# Reviewing a nanobody against a molybdopterin synthase sulfur carrier subunit

The starting design is a nanobody that sets its three binding loops (CDR1 to CDR3) and some framework residues against a molybdopterin synthase sulfur carrier subunit from Actinomycetes. All structures and binding effects here come from calculation rather than experiment.

Target: MEPVRVRLFAAAREAAGTSETTAEVATLGDLLDDLMRRYEDLGPVLTRCSVLLDGTRTTDRATVIPAGGTVDVLPPFAGG

Starting nanobody: QVQLVESGGGSVQAGGSLRLSCAASGRTSSIEFMAWFRQAPGKERENVAVILLDTGGTYYAESVKGRFTISRDNAKNTVYLQMNSLKPEDTAVYYCAAYTDDSTSVDDWDYFGYWGQGTQVTVSS

Predicted starting complex, target first:
């Protein structure tokens, strides 16, 4: 069992208080739910974030995360 | 501290292409990701594209997706913006920006501590 590596940048890093973490999850949706449960201040930030799965932007909560995959959580930089 | 220098701007007809470069110097090993922003006259500055320097992961604004490509050459500490199928609405000053591991995080969504001086891109119909 190989956990998903999660890297947090900018506002996500500040809200979580760490630059990275791990999770034992199978899908993007489960990952996001796990992060919100573990990091109280991250929830509001995550609703606006862009998520990269192994370098590719991914939005579908049902997307399967390969074992040992890397997820990068970037706050949105557009919209201002 | 980090210095950023953009180049490659200019004038082009609609449908044309330009390639922008942003060379970084100084404490470049501290840069985690770089971005291109643009600002048209009378408009707010907007993000165009982002690239993570260690993995090459990318993010694009919807208005440029499929037309613009951000890329990197880590050996030269340089990122590029390839702009294809240019439209008059792409006319703007384009800025390179860098996020470093020593940047102070703030509550707003603007986390880039270092900015270039900008390079003008003009697309005529």
């Amino acid at each position: 069992m190989e956990p998903v590596r999660v890297r947090l940048f900018a506002a996500a890093r500040e809200a979580a208080g760490t630059s990275e973490t791990t999770a034992e999850v199978a899908t993007l949706g489960d990952l996001l739910d796990d992060l919100m449960r573990r990091y109280e201040d991250l929830g509001p930030v995550l609703t606006r974030c862009s998520v990269l799965l192994d370098g590719t932007r991914t939005t579908d909560r049902a997307t399967v995360i390969p074992a040992g995959g890397t997820v990068d959580v970037l706050p949105p930089f557009a919209g201002g | 501290q980090v210095q950023l220098v953009e180049s490659g701007g200019g004038s082009v007809q609609a449908g044309g292409s330009l390639r922008l470069s942003c060379a970084a110097s100084g404490r470049t090993s501290s840069i985690e990701f770089m971005a291109w922003f643009r600002q048209a006259p009378g408009k707010e500055r907007e993000n165009v594209a982002v690239i993570l320097l260690d993995t090459g992961g990318t993010y694009y604004a919807e208005s440029v997706k499929g037309r613009f490509t951000i890329s990197r050459d880590n050996a030269k500490n340089t990122v590029y913006l390839q702009m294809n199928s240019l439209k008059p609405e792409d006319t703007a000053v384009y800025y390179c920006a860098a996020y470093t591991d020593d940047s102070t995080s703030v509550d707003d969504w603007d986390y880039f501590g270092y900015w270039g001086q900008g390079t003008q891109v003009t697309v005529s119909s």

Numbering runs sequentially along each chain, without an antibody scheme. The binder's Phe33 and Leu52 lie against the target's Phe9, while Phe33, Asn47, Val50 and Phe112 surround the target's Phe77. In CDR3, Tyr99 and Tyr111 cover the target's Ala10. The binder's Glu32 and Asp54 form salt bridges with the target's Arg13 and Arg7, respectively. Every edit is to the binder, and each design builds on the running best.

## 1. Positions 33 and 105

With threonine in place of Phe33 and tyrosine in place of Ser105, the design is predicted to bind more weakly. No reliable pose emerges. Threonine may be too small to cover the target's Phe9 and Phe77, though the bulkier residue near its Glu14 could also contribute.

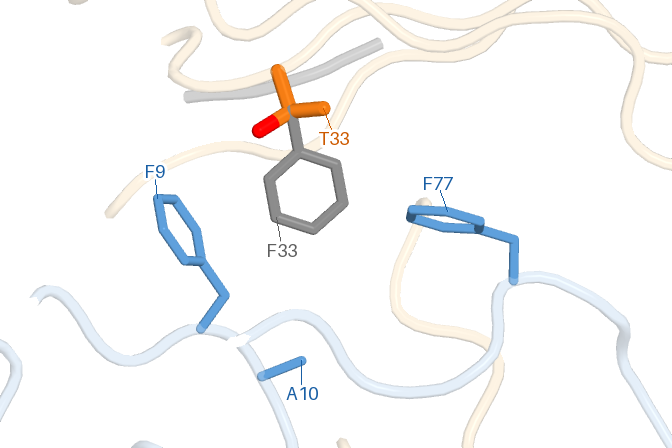
Threonine in place of Phe33 near the target's Phe9, Ala10 and Phe77, with the old side chain gray, the new one orange and target residues blue. Dashes in these pictures mark polar contacts in a single prediction; the text goes by what most predictions agree on, which may be fewer bonds.

## 2. Positions 59, 102 and 106

Glutamine in place of Tyr59, tyrosine in place of Asp102 and threonine in place of Val106 leave predicted binding unchanged. In CDR2, Gln59 trades packing against the target's Ser50 and Arg57 for a hydrogen bond to Ser50, perhaps an even exchange. Neither new CDR3 residue holds a contact, and the edits are dropped.

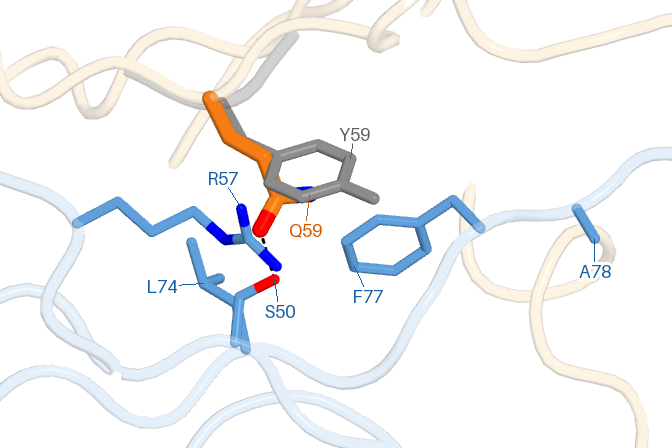
Glutamine in place of Tyr59, with the target's Ser50, Arg57 and Leu74.

## 3. Positions 54 and 112

Glutamate in place of Asp54 and isoleucine in place of Phe112 make no appreciable difference to predicted binding. The longer acid reaches both Arg5 and Arg7 on the target, but Ile112 loses touch with its Phe77. Gain and loss may cancel, and the starting design stays.

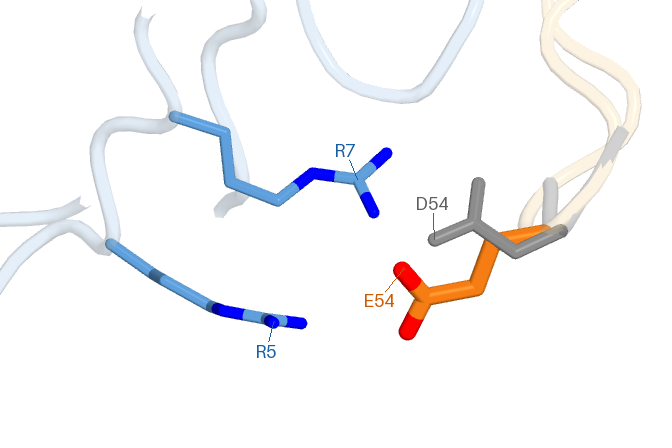
Glutamate in place of Asp54, beside the target's Arg5 and Arg7.

## 4. Positions 33 and 54

Lysine in place of Phe33 and proline in place of Asp54 are strongly disfavored by the calculation. The binder finds no dependable placement. A charge among the target's aromatic rings and the loss of the Arg7 salt bridge are both plausible causes.

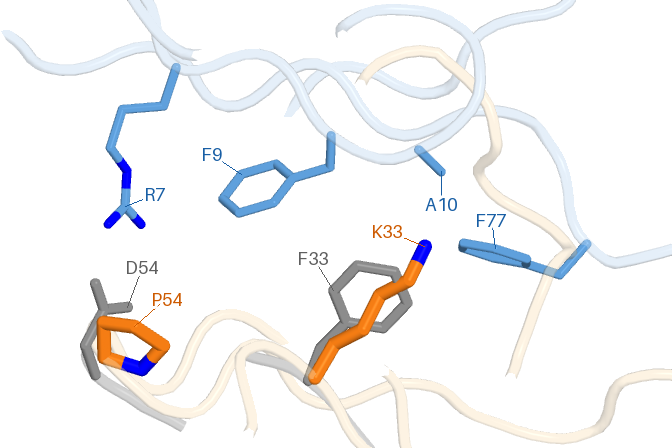
Lysine in place of Phe33 and proline in place of Asp54, laid onto the earlier pose by the target's Arg7, Phe9 and Phe77.

## 5. Positions 54, 59 and 99

With glutamate in place of both Asp54 and Tyr59, and isoleucine in place of Tyr99, predicted binding is reduced. The pose is uncertain. Since design 3 tolerates Glu54, suspicion falls on the two lost tyrosines, which lay against the target's Ser50, Arg57 and Ala10.

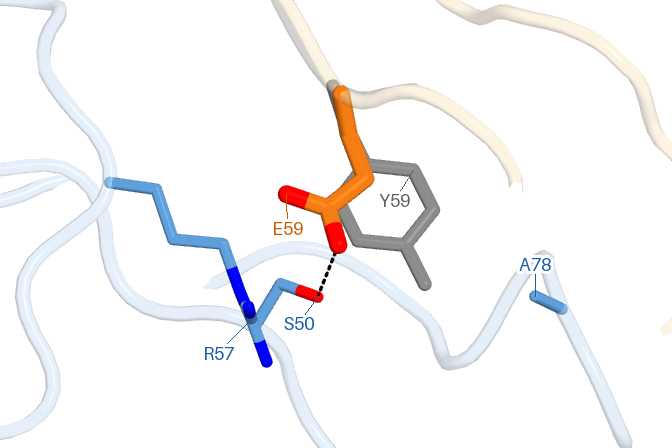
Glutamate in place of Tyr59, near the target's Ser50, Arg57 and Ala78.

## 6. Positions 32, 33 and 101

With glutamine in place of Glu32, leucine in place of Phe33 and glutamate in place of Asp101, the design is predicted to bind more tightly. Gln32 gives up the salt bridge to the target's Arg13 and rests on Phe9, while Leu33 spans Phe9 and Leu74. Glu101 only grazes Arg13.

The binder's Tyr99 also meets the target's Phe9, and Ser103 gains a backbone hydrogen bond to Arg13. Better enclosure of Phe9 may explain the gain, though no single edit can be credited. All three enter the running best.

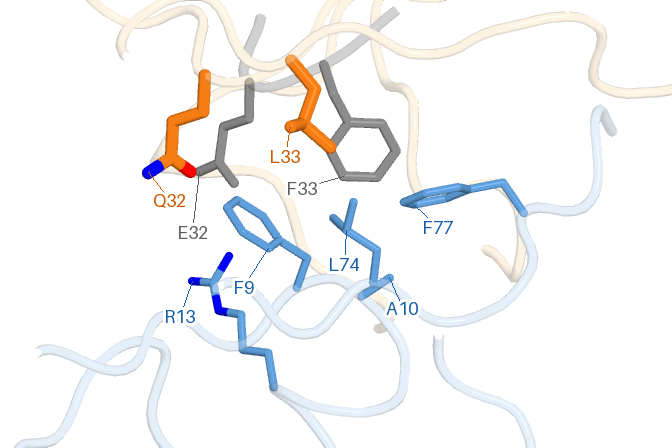
Leucine in place of Phe33 and glutamine in place of Glu32, with the target's Phe9, Arg13, Leu74 and Phe77.

## 7. Positions 101 and 104

Aspartate in place of Glu101 and glutamate in place of Thr104 leave predicted binding level. One acid withdraws from the target's Arg13 as another brushes it. This suggests that Glu101 is not essential to the previous gain. Neither edit is kept.

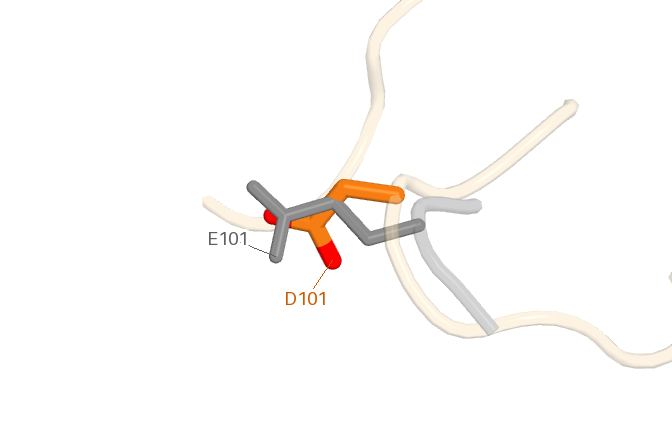
Aspartate in place of Glu101, with no target residue close enough to draw.

## 8. Position 105

Phenylalanine in place of Ser105 is neither favored nor disfavored by the calculation. The serine only skims the target's Glu14, and the ring finds no lasting partner. Bulk appears to be tolerated here without helping, so serine stays.

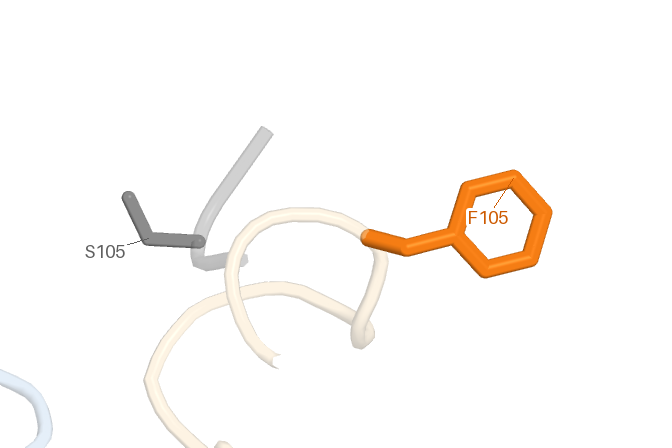
Phenylalanine in place of Ser105, with the old binder laid onto the new pose and no target residue near enough to draw.

## 9. Positions 33, 99 and 110

With alanine in place of Leu33, phenylalanine in place of Tyr99 and glutamate in place of Asp110, predicted binding is sharply reduced. No trustworthy pose results. Alanine offers little to the target's Phe9 and Leu74, and phenylalanine lacks the hydroxyl that bonds to the Ala10 backbone. Either loss seems likelier to matter than altering Asp110, which had no stable contact.

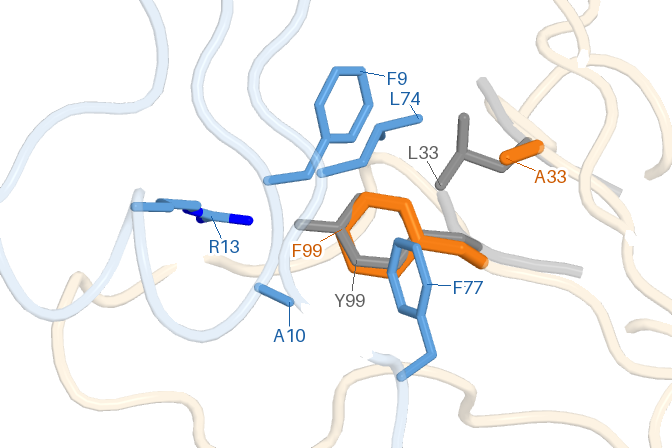
Phenylalanine in place of Tyr99 and alanine in place of Leu33, near the target's Phe9, Ala10 and Leu74.

## 10. Positions 99 and 103

Tryptophan in place of Tyr99 and glutamine in place of Ser103 are disfavored by the calculation. Gln103 preserves the backbone bond to the target's Arg13. Trp99 still covers Phe9 and Ala10 but loses the hydrogen bond to Ala10. The binder shifts, pulling Leu33 off the target's Leu74 and Tyr111 off Ala10, perhaps to accommodate the larger ring.

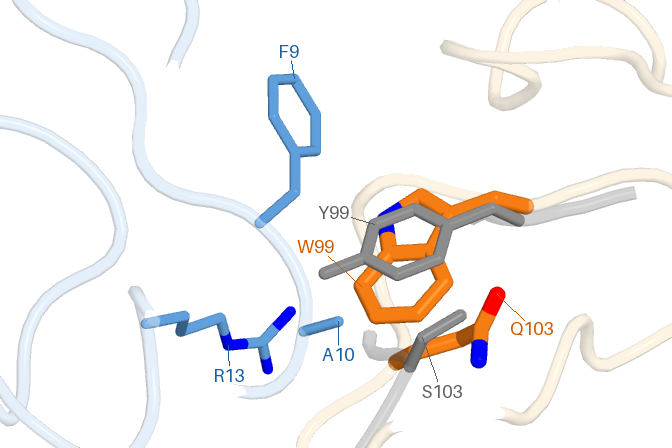
Tryptophan in place of Tyr99 and glutamine in place of Ser103, with the target's Phe9, Ala10 and Arg13.

## 11. Positions 52, 54 and 111

With phenylalanine in place of Leu52, tyrosine in place of Asp54 and leucine in place of Tyr111, the design is predicted to bind far more weakly. Its placement is unresolved. The edits add bulk by the target's Asp72, remove the Arg7 salt bridge and take a ring off Ala10 and Glu14, so the cause cannot be isolated.

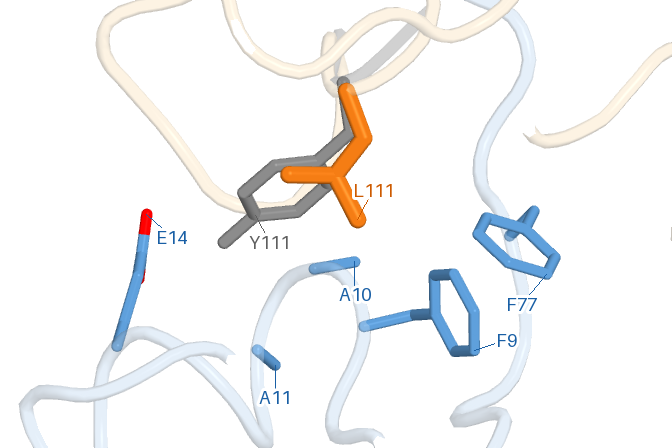
Leucine in place of Tyr111, laid onto the earlier pose near the target's Ala10, Ala11 and Glu14.

## 12. Positions 33 and 111

Phenylalanine in place of both Leu33 and Tyr111 reduces predicted binding. Both rings reach the target's Phe77, while position 33 leaves Leu74 and position 111 leaves Glu14. The new contacts apparently fail to replace the old.

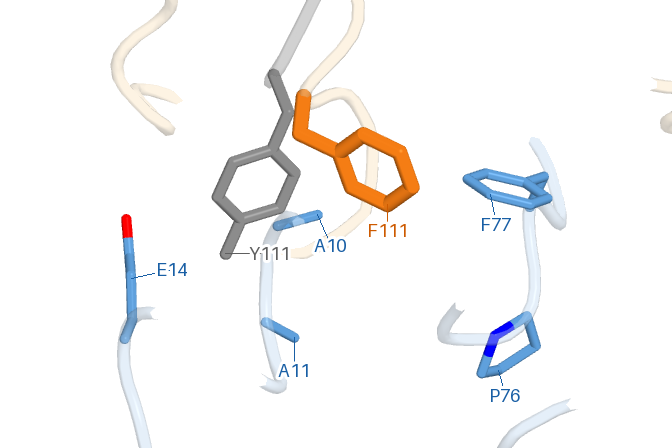
Phenylalanine in place of Tyr111, with the target's Ala10, Glu14 and Phe77.

## 13. Position 52

With isoleucine in place of Leu52, predicted binding is improved. This CDR2 residue keeps its contact with the target's Asp72 and loses that with the target's own Leu52. The contacts do not explain the gain, although earlier branching of the side chain may fit better. Ile52 joins the running best.

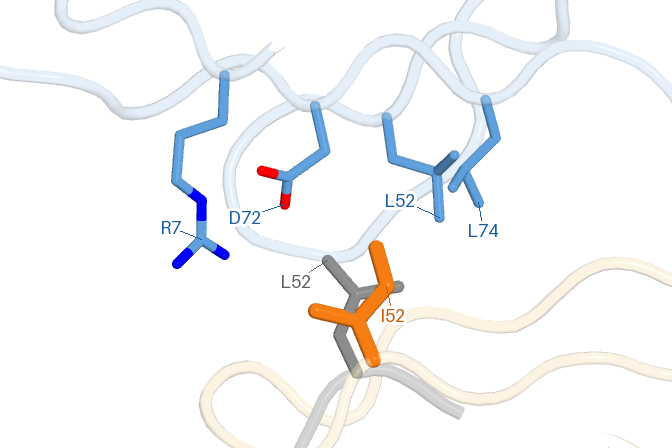
Isoleucine in place of the binder's Leu52, facing the target's Arg7, Leu52, Asp72 and Leu74.

## 14. Positions 54 and 111

Tyrosine in place of Asp54 and lysine in place of Tyr111 greatly reduce predicted binding. Tyr54 leans on the target's Arg7 but cannot pair with its charge. Lys111 only brushes Gly80, whereas the tyrosine covered Ala10 and Ala11 and hydrogen-bonded to Glu14. Even an opposite charge fails to hold that glutamate.

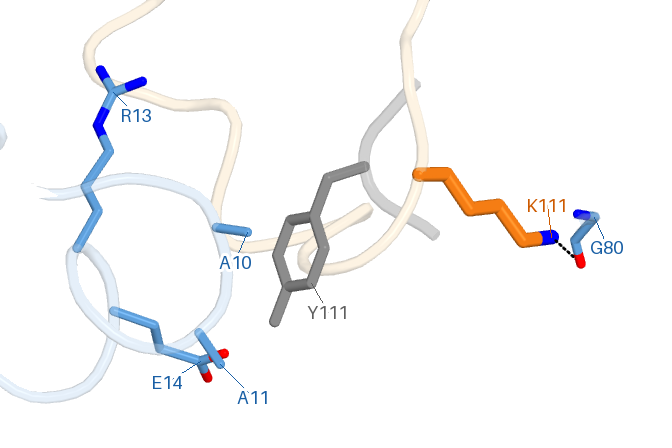
Lysine in place of Tyr111, with the target's Ala10, Ala11, Glu14 and Gly80.

## 15. Position 52

With serine in place of Ile52, the design is predicted to bind much more weakly. Serine gains a hydrogen bond to the target's Arg7 but no longer packs against Asp72, and the binder's Leu33 leaves Phe77. New contacts from Thr58 and Tyr59 evidently do not compensate. This lone edit suggests a need for nonpolar bulk, despite the charged neighbors.

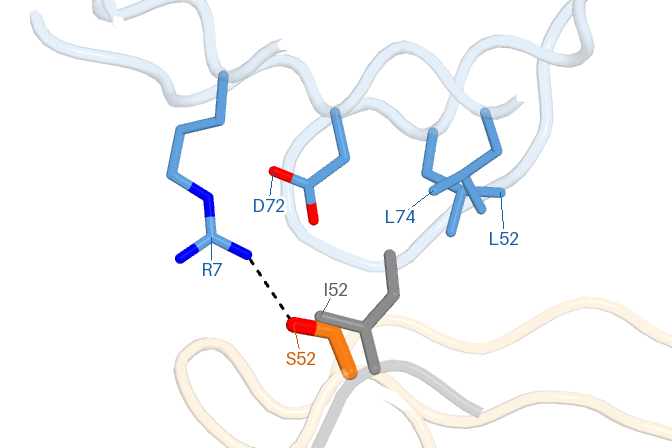
Serine in place of Ile52, near the target's Arg7, Asp72 and Leu74.

## 16. Positions 59, 104 and 111

The calculation strongly disfavors glycine in place of Tyr59, lysine in place of Thr104 and phenylalanine in place of Tyr111. Phe111 still covers the target's Ala10 and Ala11 but cannot hydrogen-bond to Glu14. Gly59 only grazes Phe77, Lys104 finds no partner, and the pose moves. The missing hydroxyl and a more flexible CDR2 may share the cost.

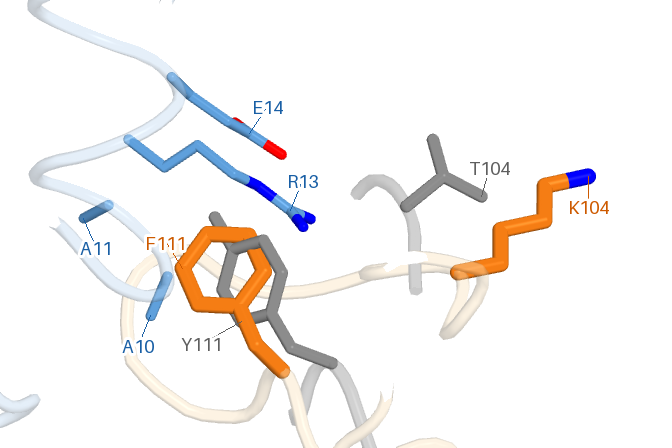
Phenylalanine in place of Tyr111 and lysine in place of Thr104, with the target's Ala10, Ala11, Arg13 and Glu14.

## 17. Positions 59, 99 and 111

With tryptophan in place of Tyr59, aspartate in place of Tyr99 and asparagine in place of Tyr111, predicted binding is greatly reduced. Asp99 gains a salt bridge to the target's Arg13 but abandons Phe9 and Ala10. Asn111 touches Ala10 and Phe77 but loses Ala11 and Glu14, and Trp59 scarcely reaches Ser50. An ion pair seems a poor substitute for the tyrosines' combined packing and hydrogen bonding.

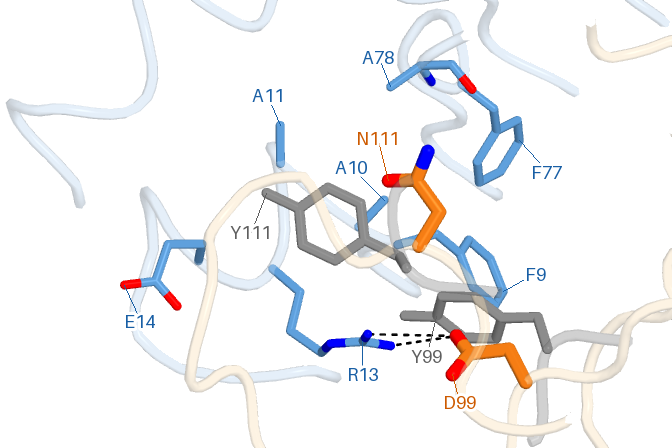
Asparagine in place of Tyr111 and aspartate in place of Tyr99, with the target's Phe9, Ala10, Arg13 and Glu14.

## 18. Positions 59 and 113

With glutamine in place of Tyr59 and lysine in place of Gly113, the design is predicted to bind far more tightly. Where tyrosine made only glancing contacts, Gln59 lies against the target's Leu74 and hydrogen-bonds to Ser50 and the Pro75 backbone. The binder's Asp110 also engages the target's Phe77 and Ala78.

Lys113 holds no target contact, though replacing glycine may steady CDR3. Design 2 gains nothing with Gln59, so the benefit may depend on Lys113 or on the accompanying residues. Both edits are kept.

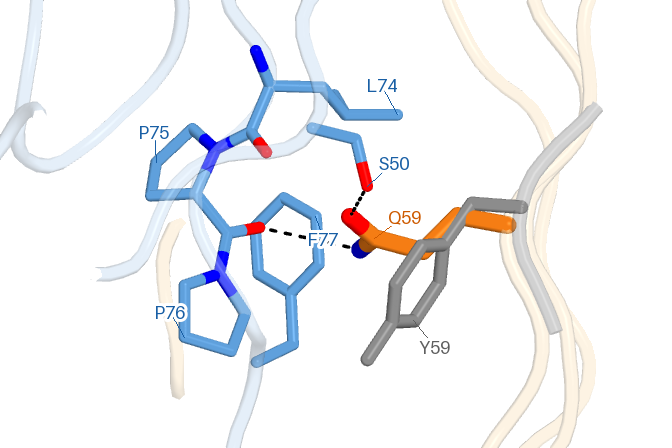
Glutamine in place of Tyr59, with the target's Ser50, Leu74 and Pro75.

## What the predictions favor

Design 18 is the overall best, with a confidently modelled interface and far tighter predicted binding than the start. It carries Gln32, Leu33, Ile52, Gln59, Glu101 and Lys113.

Final nanobody: QVQLVESGGGSVQAGGSLRLSCAASGRTSSIQLMAWFRQAPGKERENVAVIILDTGGTQYAESVKGRFTISRDNAKNTVYLQMNSLKPEDTAVYYCAAYTEDSTSVDDWDYFKYWGQGTQVTVSS

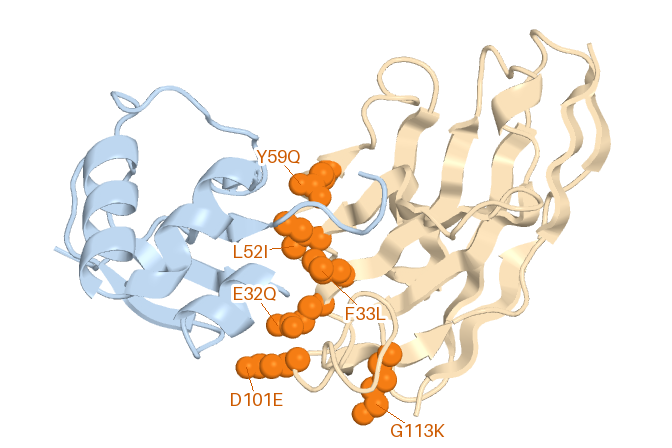
The final complex, with the target pale blue, the binder pale orange and side chains that differ from the start as orange spheres.

The predictions favor covering the target's Phe9, Leu74 and Phe77 with well-fitted, mostly nonpolar side chains. Leucine at binder position 33 and isoleucine at 52 serve the first two, while Phe37, Asn47, Val50 and Phe112 surround Phe77. Tyrosines at 99 and 111 cover the target's Ala10 and supply hydrogen bonds to its backbone, Arg13 and Glu14. Around this core, the favored arrangement has an acid at 54 facing Arg7 and, in the final setting, glutamine at 59 bridging Ser50 and Pro75.

The changes to avoid are serine at 52, small or charged residues at 33, loss of the acid at 54 and replacement of Tyr99 or Tyr111. Only the first is tested alone, so the others are less certain. Extra bulk at 102 or 105 brings no predicted gain, and a new polar contact appears not to repay lost packing in the core.